# An antibody Fv against a RecO N-terminal domain

The binder covers a face of the RecO N-terminal domain-containing protein from Nitrospinaceae, made of several strands and their adjoining loops. Leucines, valine and isoleucine lie there among lysines, an arginine and a few acidic and polar residues. Every structure and outcome described here is computed, and none is measured.

Target: MALYKTRAIVLKSINLSESDRLVTFLTENSGKIKCVAKGARKVKNQFWGSLEPMSQVNLIYFGKENQNLYRLNQADIIDSSQLSAKILKKFIKEYIFWS

Starting design: VH: DVQLQESGPSLVKPSQTLSLTCSVTGDSVADNDWSWIRKFPGNRLEYMGYVDWDGDTGYNPSLKSRISITRDTSKNQYYLDLNSVTTEDTATYYCANGYADYWGQGTLVTVSA VL: DIVLTQSPATLSVTPGNSVSLSCRASQSISDYLHWYQQKSHESPRLLIKFADELESGIPSRFSGSGSGTDFTLSINSVETEDFGMYFCQQVAKNIYTFGGGTKLEIK

Backbone model:
């Protein structure tokens, strides 16, 4: 089990039962990943606003290498000075124009 | 509230294709992951496969050459096709969302000559 | 594939007594295990997600524990409506396999 850090863009956020969300990210260096964001549907949750589609975030997630579903630890909206041009170009190519 | 309803034939002959429809209300098929699960006589559950929100699929290796899961977002439905059925495919078939926190009521499909 | 082995296959209990149901994974799945209940002529119902998180609307007499390969569903003071099948499911790796189930029946 390991902790991973990357820049990412939120592709999709889906409800998972009454309290959680399932979030798909396009990561800078590990492709598309899925994370469970525990408690993300609660009124006061640690992810407030950062899990909306098209958000760019500093992502911290936890799991085994090559796992299909990870645990989301942290997703903080990226300051505009730190945005990844690489990930934005990949997102535009794959999900905005040619999906 | 999300509701899922299976529909299709209750009797299929061996070697034919079993085709089932899941009709979804209270959620958009385009906005979730969706799965098919079956229960055999003797109360064993088998996860058959899924289609996710962006159209990717994953299938149980035991079914991989015979199974197809597709969707029609304009009808808010997704589908199971299981080719070349045998009597061992007799089961109650359930549709469910991708992590199975919502289930349809199930439909019994009997494979018999 | 990750194999889940549930034991016992059948568990007979008098209402009011407590029980524990076992699920063992063939490899570590951390806490990526769900528990379901299925009563006769009903669809499965999610009880516990991620090993120990009680789903909303499920009575507090149900609890889950474990991590890695060994998981337990506990029912304190079994009630008559609790009889039926119980399944574990791993959600760590595709395909999200189920255990063989435990039948909880009246003694």
């Amino acid at each position: 089990m390991a902790l991973y850090k990357t820049r990412a863009i939120v592709l999709k956020s889906i409800n998972l039962s009454e309290s959680d969300r399932l979030v798909t990210f396009l990561t800078e260096n590990s492709g598309k990943i899925k994370c469970v964001a525990k408690g993300a549907r609660k009124v006061k949750n640690q992810f407030w606003g950062s899990l909306e589609p098209m958000s760019q975030v500093n992502l911290i997630y936890f799991g085994k290498e090559n796992q299909n579903l990870y645990r989301l630890n942290q997703a903080d909206i990226i300051d505009s000075s730190q945005l990844s041009a690489k990930i934005l170009k990949k997102f535009i190519k794959e999900y905005i124009f040619w999906s | 509230d999300v509701q899922l309803q299976e529909s299709g034939p209750s009797l299929v002959k061996p070697s034919q294709t079993l085709s089932l429809t899941c009709s979804v209300t209270g959620d958009s098929v385009a906005d979730n992951d969706w799965s098919w699960i079956r229960k055999f006589p003797g109360n064993r559950l088998e996860y058959m496969g899924y289609v996710d929100w962006d159209g990717d699929t994953g299938y149980n290796p035991s079914l991989k050459s015979r199974i197809s899961i597709t969707r029609d977002t304009s009808k808010n439905q997704y589908y199971l096709d299981l080719n070349s059925v045998t009597t061992e495919d007799t089961a109650t078939y359930y549709c469910a969302n991708g992590y199975a926190d919502y289930w349809g009521q199930g439909t019994l499909v009997t494979v018999s000559a | 594939d990750i194999v889940l082995t549930q034991s016992p296959a059948t568990l007979s209990v008098t209402p009011g007594n407590s029980v524990s149901l076992s699920c063992r994974a063939s490899q570590s799945i951390s806490d990526y295990l769900h528990w379901y209940q299925q009563k006769s002529h009903e669809s499965p119902r999610l009880l516990i997600k991620f090993a120990d998180e009680l789903e909303s609307g499920i009575p507090s007499r149900f609890s889950g524990s474990g991590s890695g390969t060994d998981f337990t569903l506990s029912i304190n003071s079994v009630e008559t409506e609790d009889f039926g099948m119980y399944f574990c499911q791993q959600v760590a790796k595709n395909i999200y396999t189920f255990g063989g189930g435990t039948k909880l029946e009246i003694k």

HC and LC denote the binder's heavy and light variable domains, numbered sequentially along each chain. Each variant is made from, and compared with, the baseline, the best design up to that point.

## The charged rim and LC CDR2

LC D31K replaces an aspartate that forms a salt bridge with target Arg71. The likely result is a large loss in predicted affinity. No reliable complex emerges, probably because an attractive pair becomes two neighbouring positive charges.

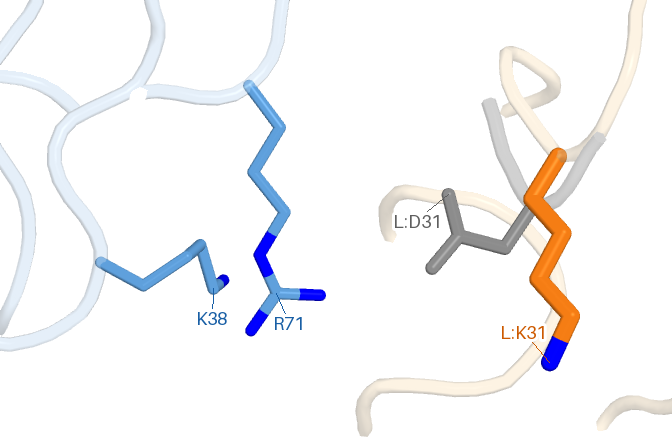
LC D31K near target Lys38 and Arg71, with the old side chain gray, the new one orange and target residues blue. Dashes in these pictures mark polar contacts in a single prediction; only those that persist from model to model count as bonds in the text.

HC D31E lengthens an acid paired with target Lys12, while LC V91Y enlarges a residue that grazes target Leu69. With both changes, predicted binding stays about level. HC Glu31 keeps the salt bridge and LC Tyr91 rests against Leu69, but the added contact brings no evident net benefit.

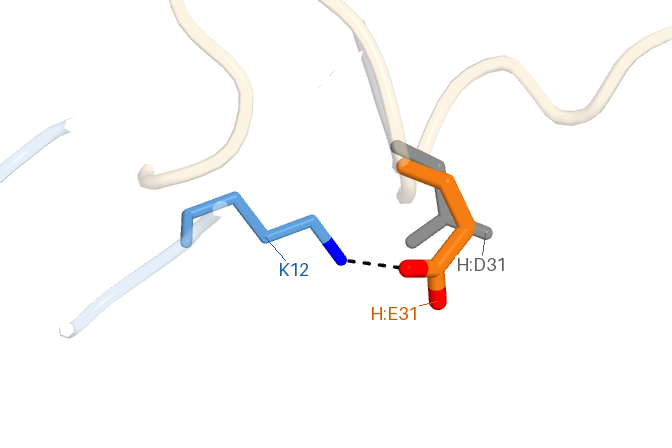
HC D31E beside target Lys12.

LC F50W alters a ring lying against target Leu16, Val36 and Lys38, and LC S56G removes a side chain hydrogen-bonded to target Glu18. This variant is predicted to engage the target more strongly and becomes the baseline. LC Trp50 keeps the Val36 and Lys38 contacts and adds a hydrogen bond to target Asp20, which phenylalanine cannot make. LC Gly56 scarcely reaches Glu18, whose backbone now bonds to LC Glu55. The indole may explain the gain, but neither change is tested alone.

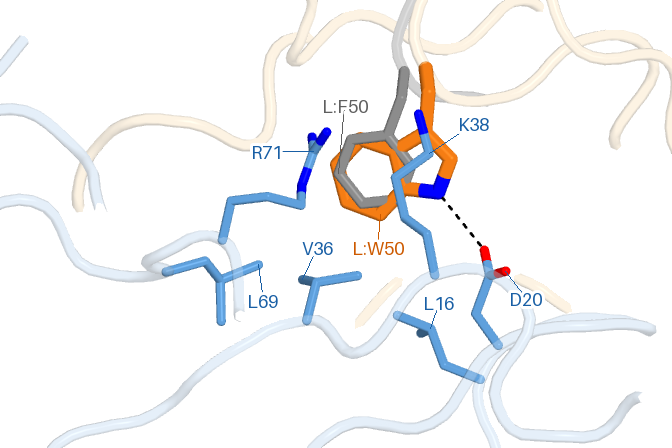
LC F50W among target Leu16, Asp20, Val36, Lys38, Leu69 and Arg71.

## The contact at target Ser17

HC D101N neutralizes an aspartate that lies against target Ser17 and hydrogen-bonds to its backbone. The substitution sharply reduces predicted affinity, and the binder finds no dependable placement. Since asparagine is nearly the same size, the charged carboxylate appears to matter.

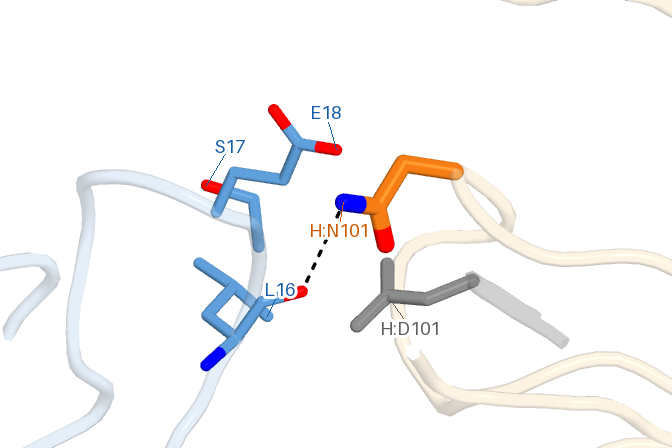
HC D101N near target Leu16, Ser17 and Glu18.

HC D101T gives that same Ser17 partner a short, branched alcohol side chain. Here the prediction is a loss in affinity. HC Thr101 instead touches target Leu16 and bonds to its backbone, while LC Lys49 loses its packing against Ser17. These new contacts may partly offset the missing carboxylate, but the baseline keeps aspartate.

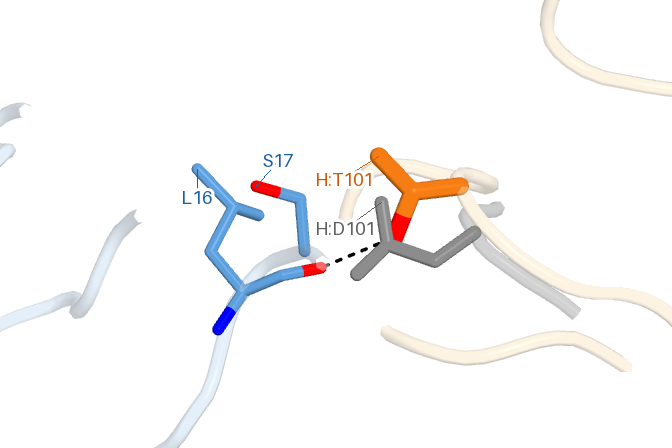
HC D101T beside target Leu16 and Ser17.

## Aromatic and polar contacts across the face

LC Y32E replaces a tyrosine that covers target Leu69 and hydrogen-bonds to its backbone and to target Gln67. When this change is made, predicted binding falls steeply. No credible binding mode remains, plausibly because a charged group is a poor substitute for a ring against leucine.

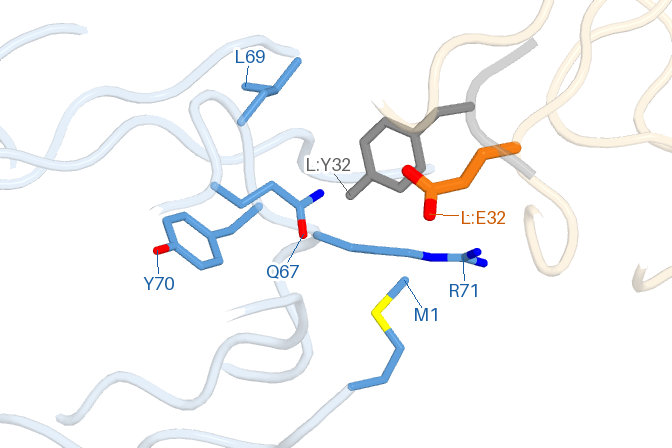
LC Y32E with target Met1, Gln67, Leu69, Tyr70 and Arg71.

HC D54Q exchanges an acid paired with target Lys32 for a longer, neutral amide. The variant is expected to engage the target far less strongly than the baseline. Its placement is uncertain, which suggests that this salt bridge matters even though HC Asp56 pairs with the same lysine in the baseline.

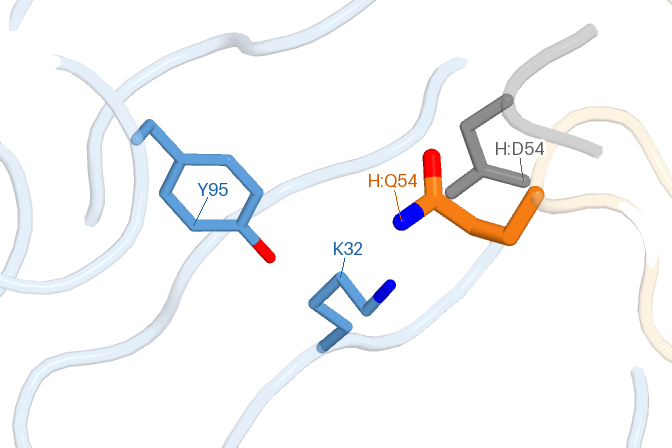
HC D54Q near target Lys32 and Tyr95.

HC Y99N puts a small polar residue where tyrosine meets target Leu16, Leu22 and Leu69. The substitution greatly lowers modelled affinity and yields no trustworthy complex. An amide probably leaves this cluster of leucines without a nonpolar partner.

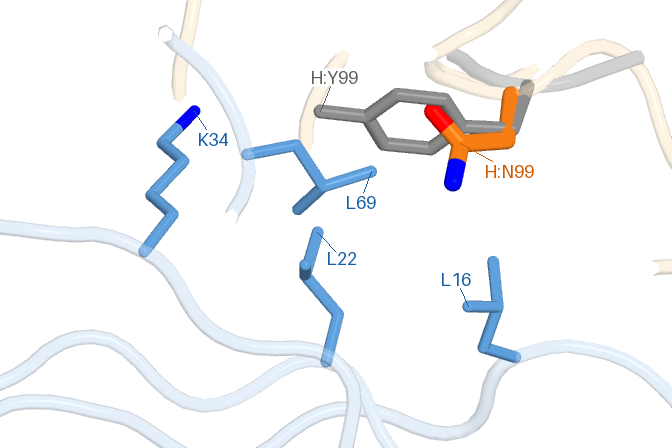
HC Y99N among target Leu16, Leu22, Lys34 and Leu69.

HC W53Y shrinks a ring that spans target Leu11, Lys12 and Thr24 and hydrogen-bonds to Thr24. It comes with LC K93Q, at a residue just brushing target Asn68. The forecast for the pair is a large loss in affinity, with no settled binding mode. Removing the well-engaged indole is the likelier cause, although the two effects cannot be separated.

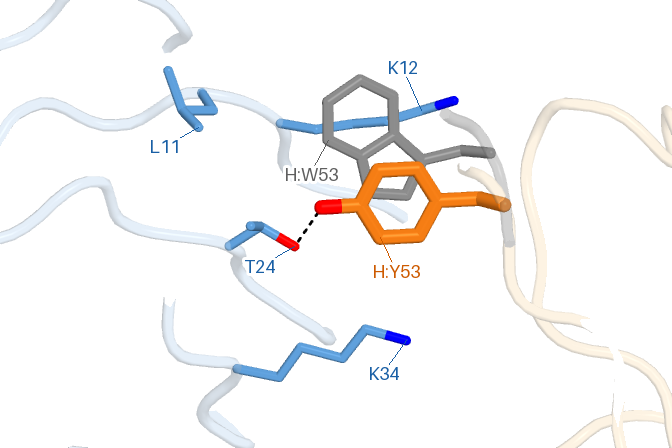
HC W53Y beside target Leu11, Lys12, Thr24 and Lys34.

LC S30N enlarges a serine at the edge of contact with target Met1. With this change, predicted binding stays essentially where it is. LC Asn30 lies more fully against Met1, but this peripheral contact seems to add little, and serine is retained.

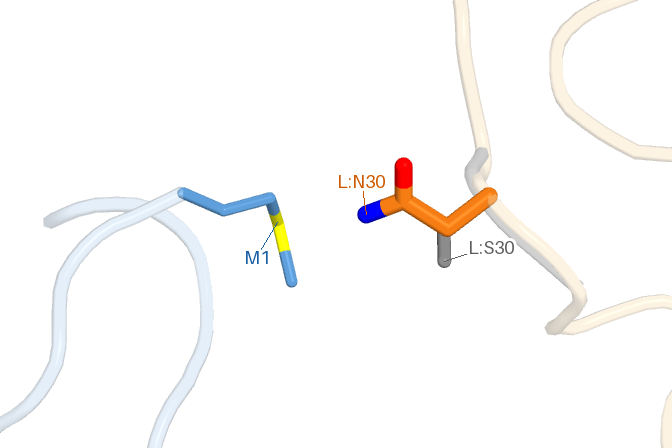
LC S30N next to target Met1.

## The leucine cluster

HC Y99L offers an aliphatic side chain in place of the ring touching target Leu16, Leu22 and Leu69. The variant is predicted to bind more strongly and is carried forward. HC Leu99 contacts Leu16, which LC Trp50 now reaches too. A compact nonpolar residue may let the two chains fit more closely around the cluster, though the contacts alone do not establish this.

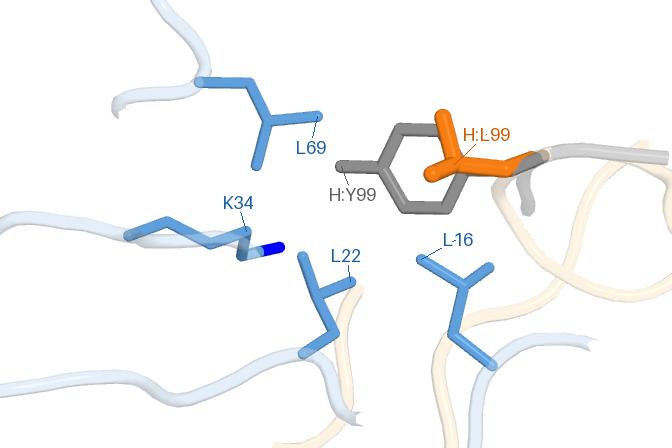
HC Y99L among target Leu16, Leu22, Lys34 and Leu69.

HC L99W replaces the new leucine, which rests on target Leu16, with the largest aromatic side chain. The substitution severely reduces predicted affinity, leaving no convincing complex. The site apparently accepts leucine or tyrosine but lacks room for an indole.

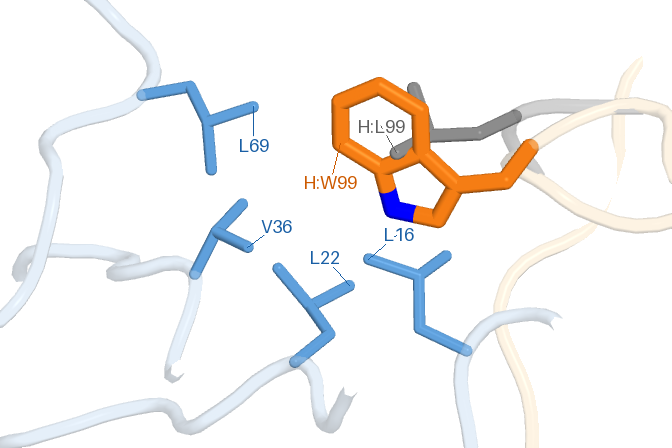
HC L99W with target Leu16, Leu22, Val36 and Leu69.

LC Y32F removes the hydroxyl from a tyrosine that now lies against target Leu69 and Arg71, bonding to their backbones and to target Gln67. The prediction is a gain in affinity, and this variant becomes the baseline. LC Phe32 gives up those bonds and nestles against target Leu69, Tyr70 and Arg71. Nearby, LC Trp50 reaches Leu69, LC Ser30 meets target Met1, and LC Gln27 replaces LC Ser28 in bonding to target Lys64. Considered alongside the glutamate variant, this suggests that the ring is the useful part of the tyrosine.

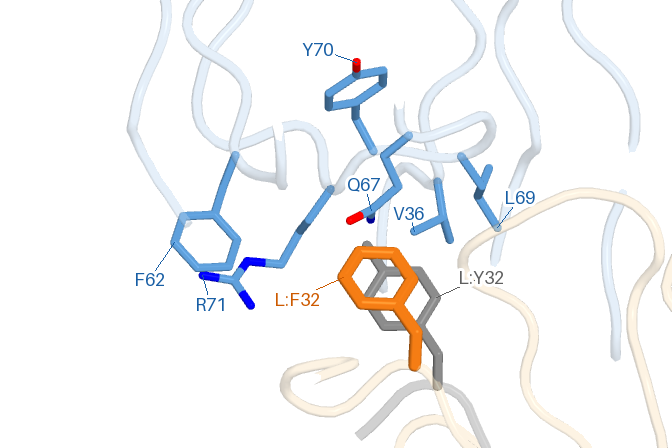
LC Y32F among target Val36, Phe62, Gln67, Leu69, Tyr70 and Arg71.

## Around target Asp20

LC K49T shortens a framework lysine that forms a salt bridge with target Asp20 and hydrogen bonds with target Ser17 and Ser19. When it is introduced, predicted binding goes down. LC Thr49 makes no lasting target contact, and LC Trp50 and Glu55 lose their holds on target Leu16 and Glu18, respectively. Threonine presumably lacks both the reach and the charge to secure this loop.

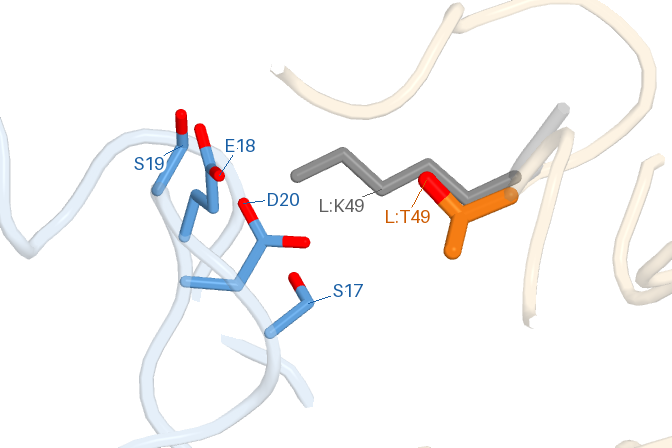
LC K49T near target Ser17, Glu18, Ser19 and Asp20.

HC D54S removes the acid facing target Lys32, while LC W50E replaces the indole that bonds to target Asp20 and touches target Leu16, Val36, Lys38 and Leu69. This variant is predicted to engage the target much less strongly. HC Ser54 hardly reaches Lys32. LC Glu50 forms salt bridges with target Lys38 and Arg71, but the Asp20 bond and the leucine and valine contacts disappear, as does the bridge from LC Asp31 to Lys38. The new ion pairs apparently cannot repay these losses, and either change may contribute.

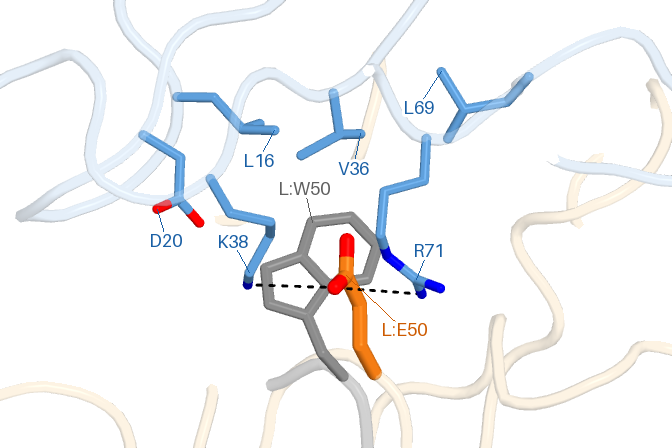
LC W50E among target Leu16, Asp20, Val36, Lys38, Leu69 and Arg71.

## What the target asks of a binder

The best design carries HC Y99L with LC Y32F, F50W and S56G. It is predicted to bind far better than the starting design, through a confidently modelled interface in which HC Leu99 touches all three clustered leucines.

Final design: VH: DVQLQESGPSLVKPSQTLSLTCSVTGDSVADNDWSWIRKFPGNRLEYMGYVDWDGDTGYNPSLKSRISITRDTSKNQYYLDLNSVTTEDTATYYCANGLADYWGQGTLVTVSA VL: DIVLTQSPATLSVTPGNSVSLSCRASQSISDFLHWYQQKSHESPRLLIKWADELEGGIPSRFSGSGSGTDFTLSINSVETEDFGMYFCQQVAKNIYTFGGGTKLEIK

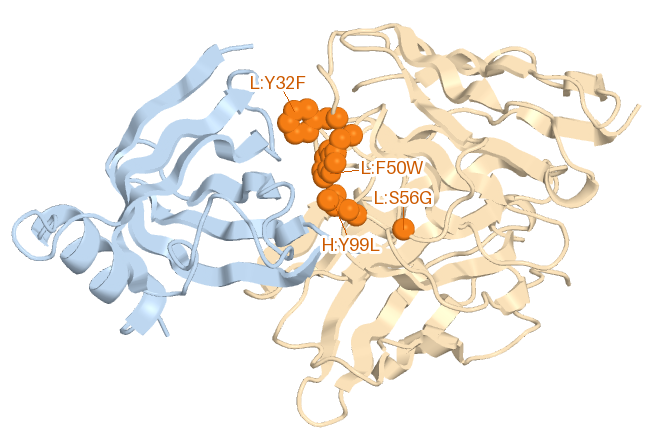
The final complex, with the target pale blue, the binder pale orange and side chains that differ from the start as orange spheres.

The predictions favor a closely fitted nonpolar centre over target Leu16, Leu22, Val36 and Leu69, with leucine at HC 99 and phenylalanine at LC 32. They also support tryptophans at LC 50 and HC 53, combining broad contact with hydrogen bonds to target Asp20 and Thr24, although both are changed only alongside other residues.

Around that centre, they favor complementary charges: LC Asp31 facing target Lys38 and Arg71, HC Asp54 facing Lys32, and LC Lys49 facing Asp20, with HC Asp101 holding the Ser17 backbone. HC Asp31, Asp33, Asp52 and Asp56 complete the modelled pairing with target Lys12, Lys34 and Lys32.

The predictions argue against neutralizing or reversing the charges at LC 31, LC 49, HC 54 and HC 101, placing small polar or charged groups against the leucines, or crowding HC 99 with tryptophan. Extra contact at LC 30 or LC 91 shows no clear benefit.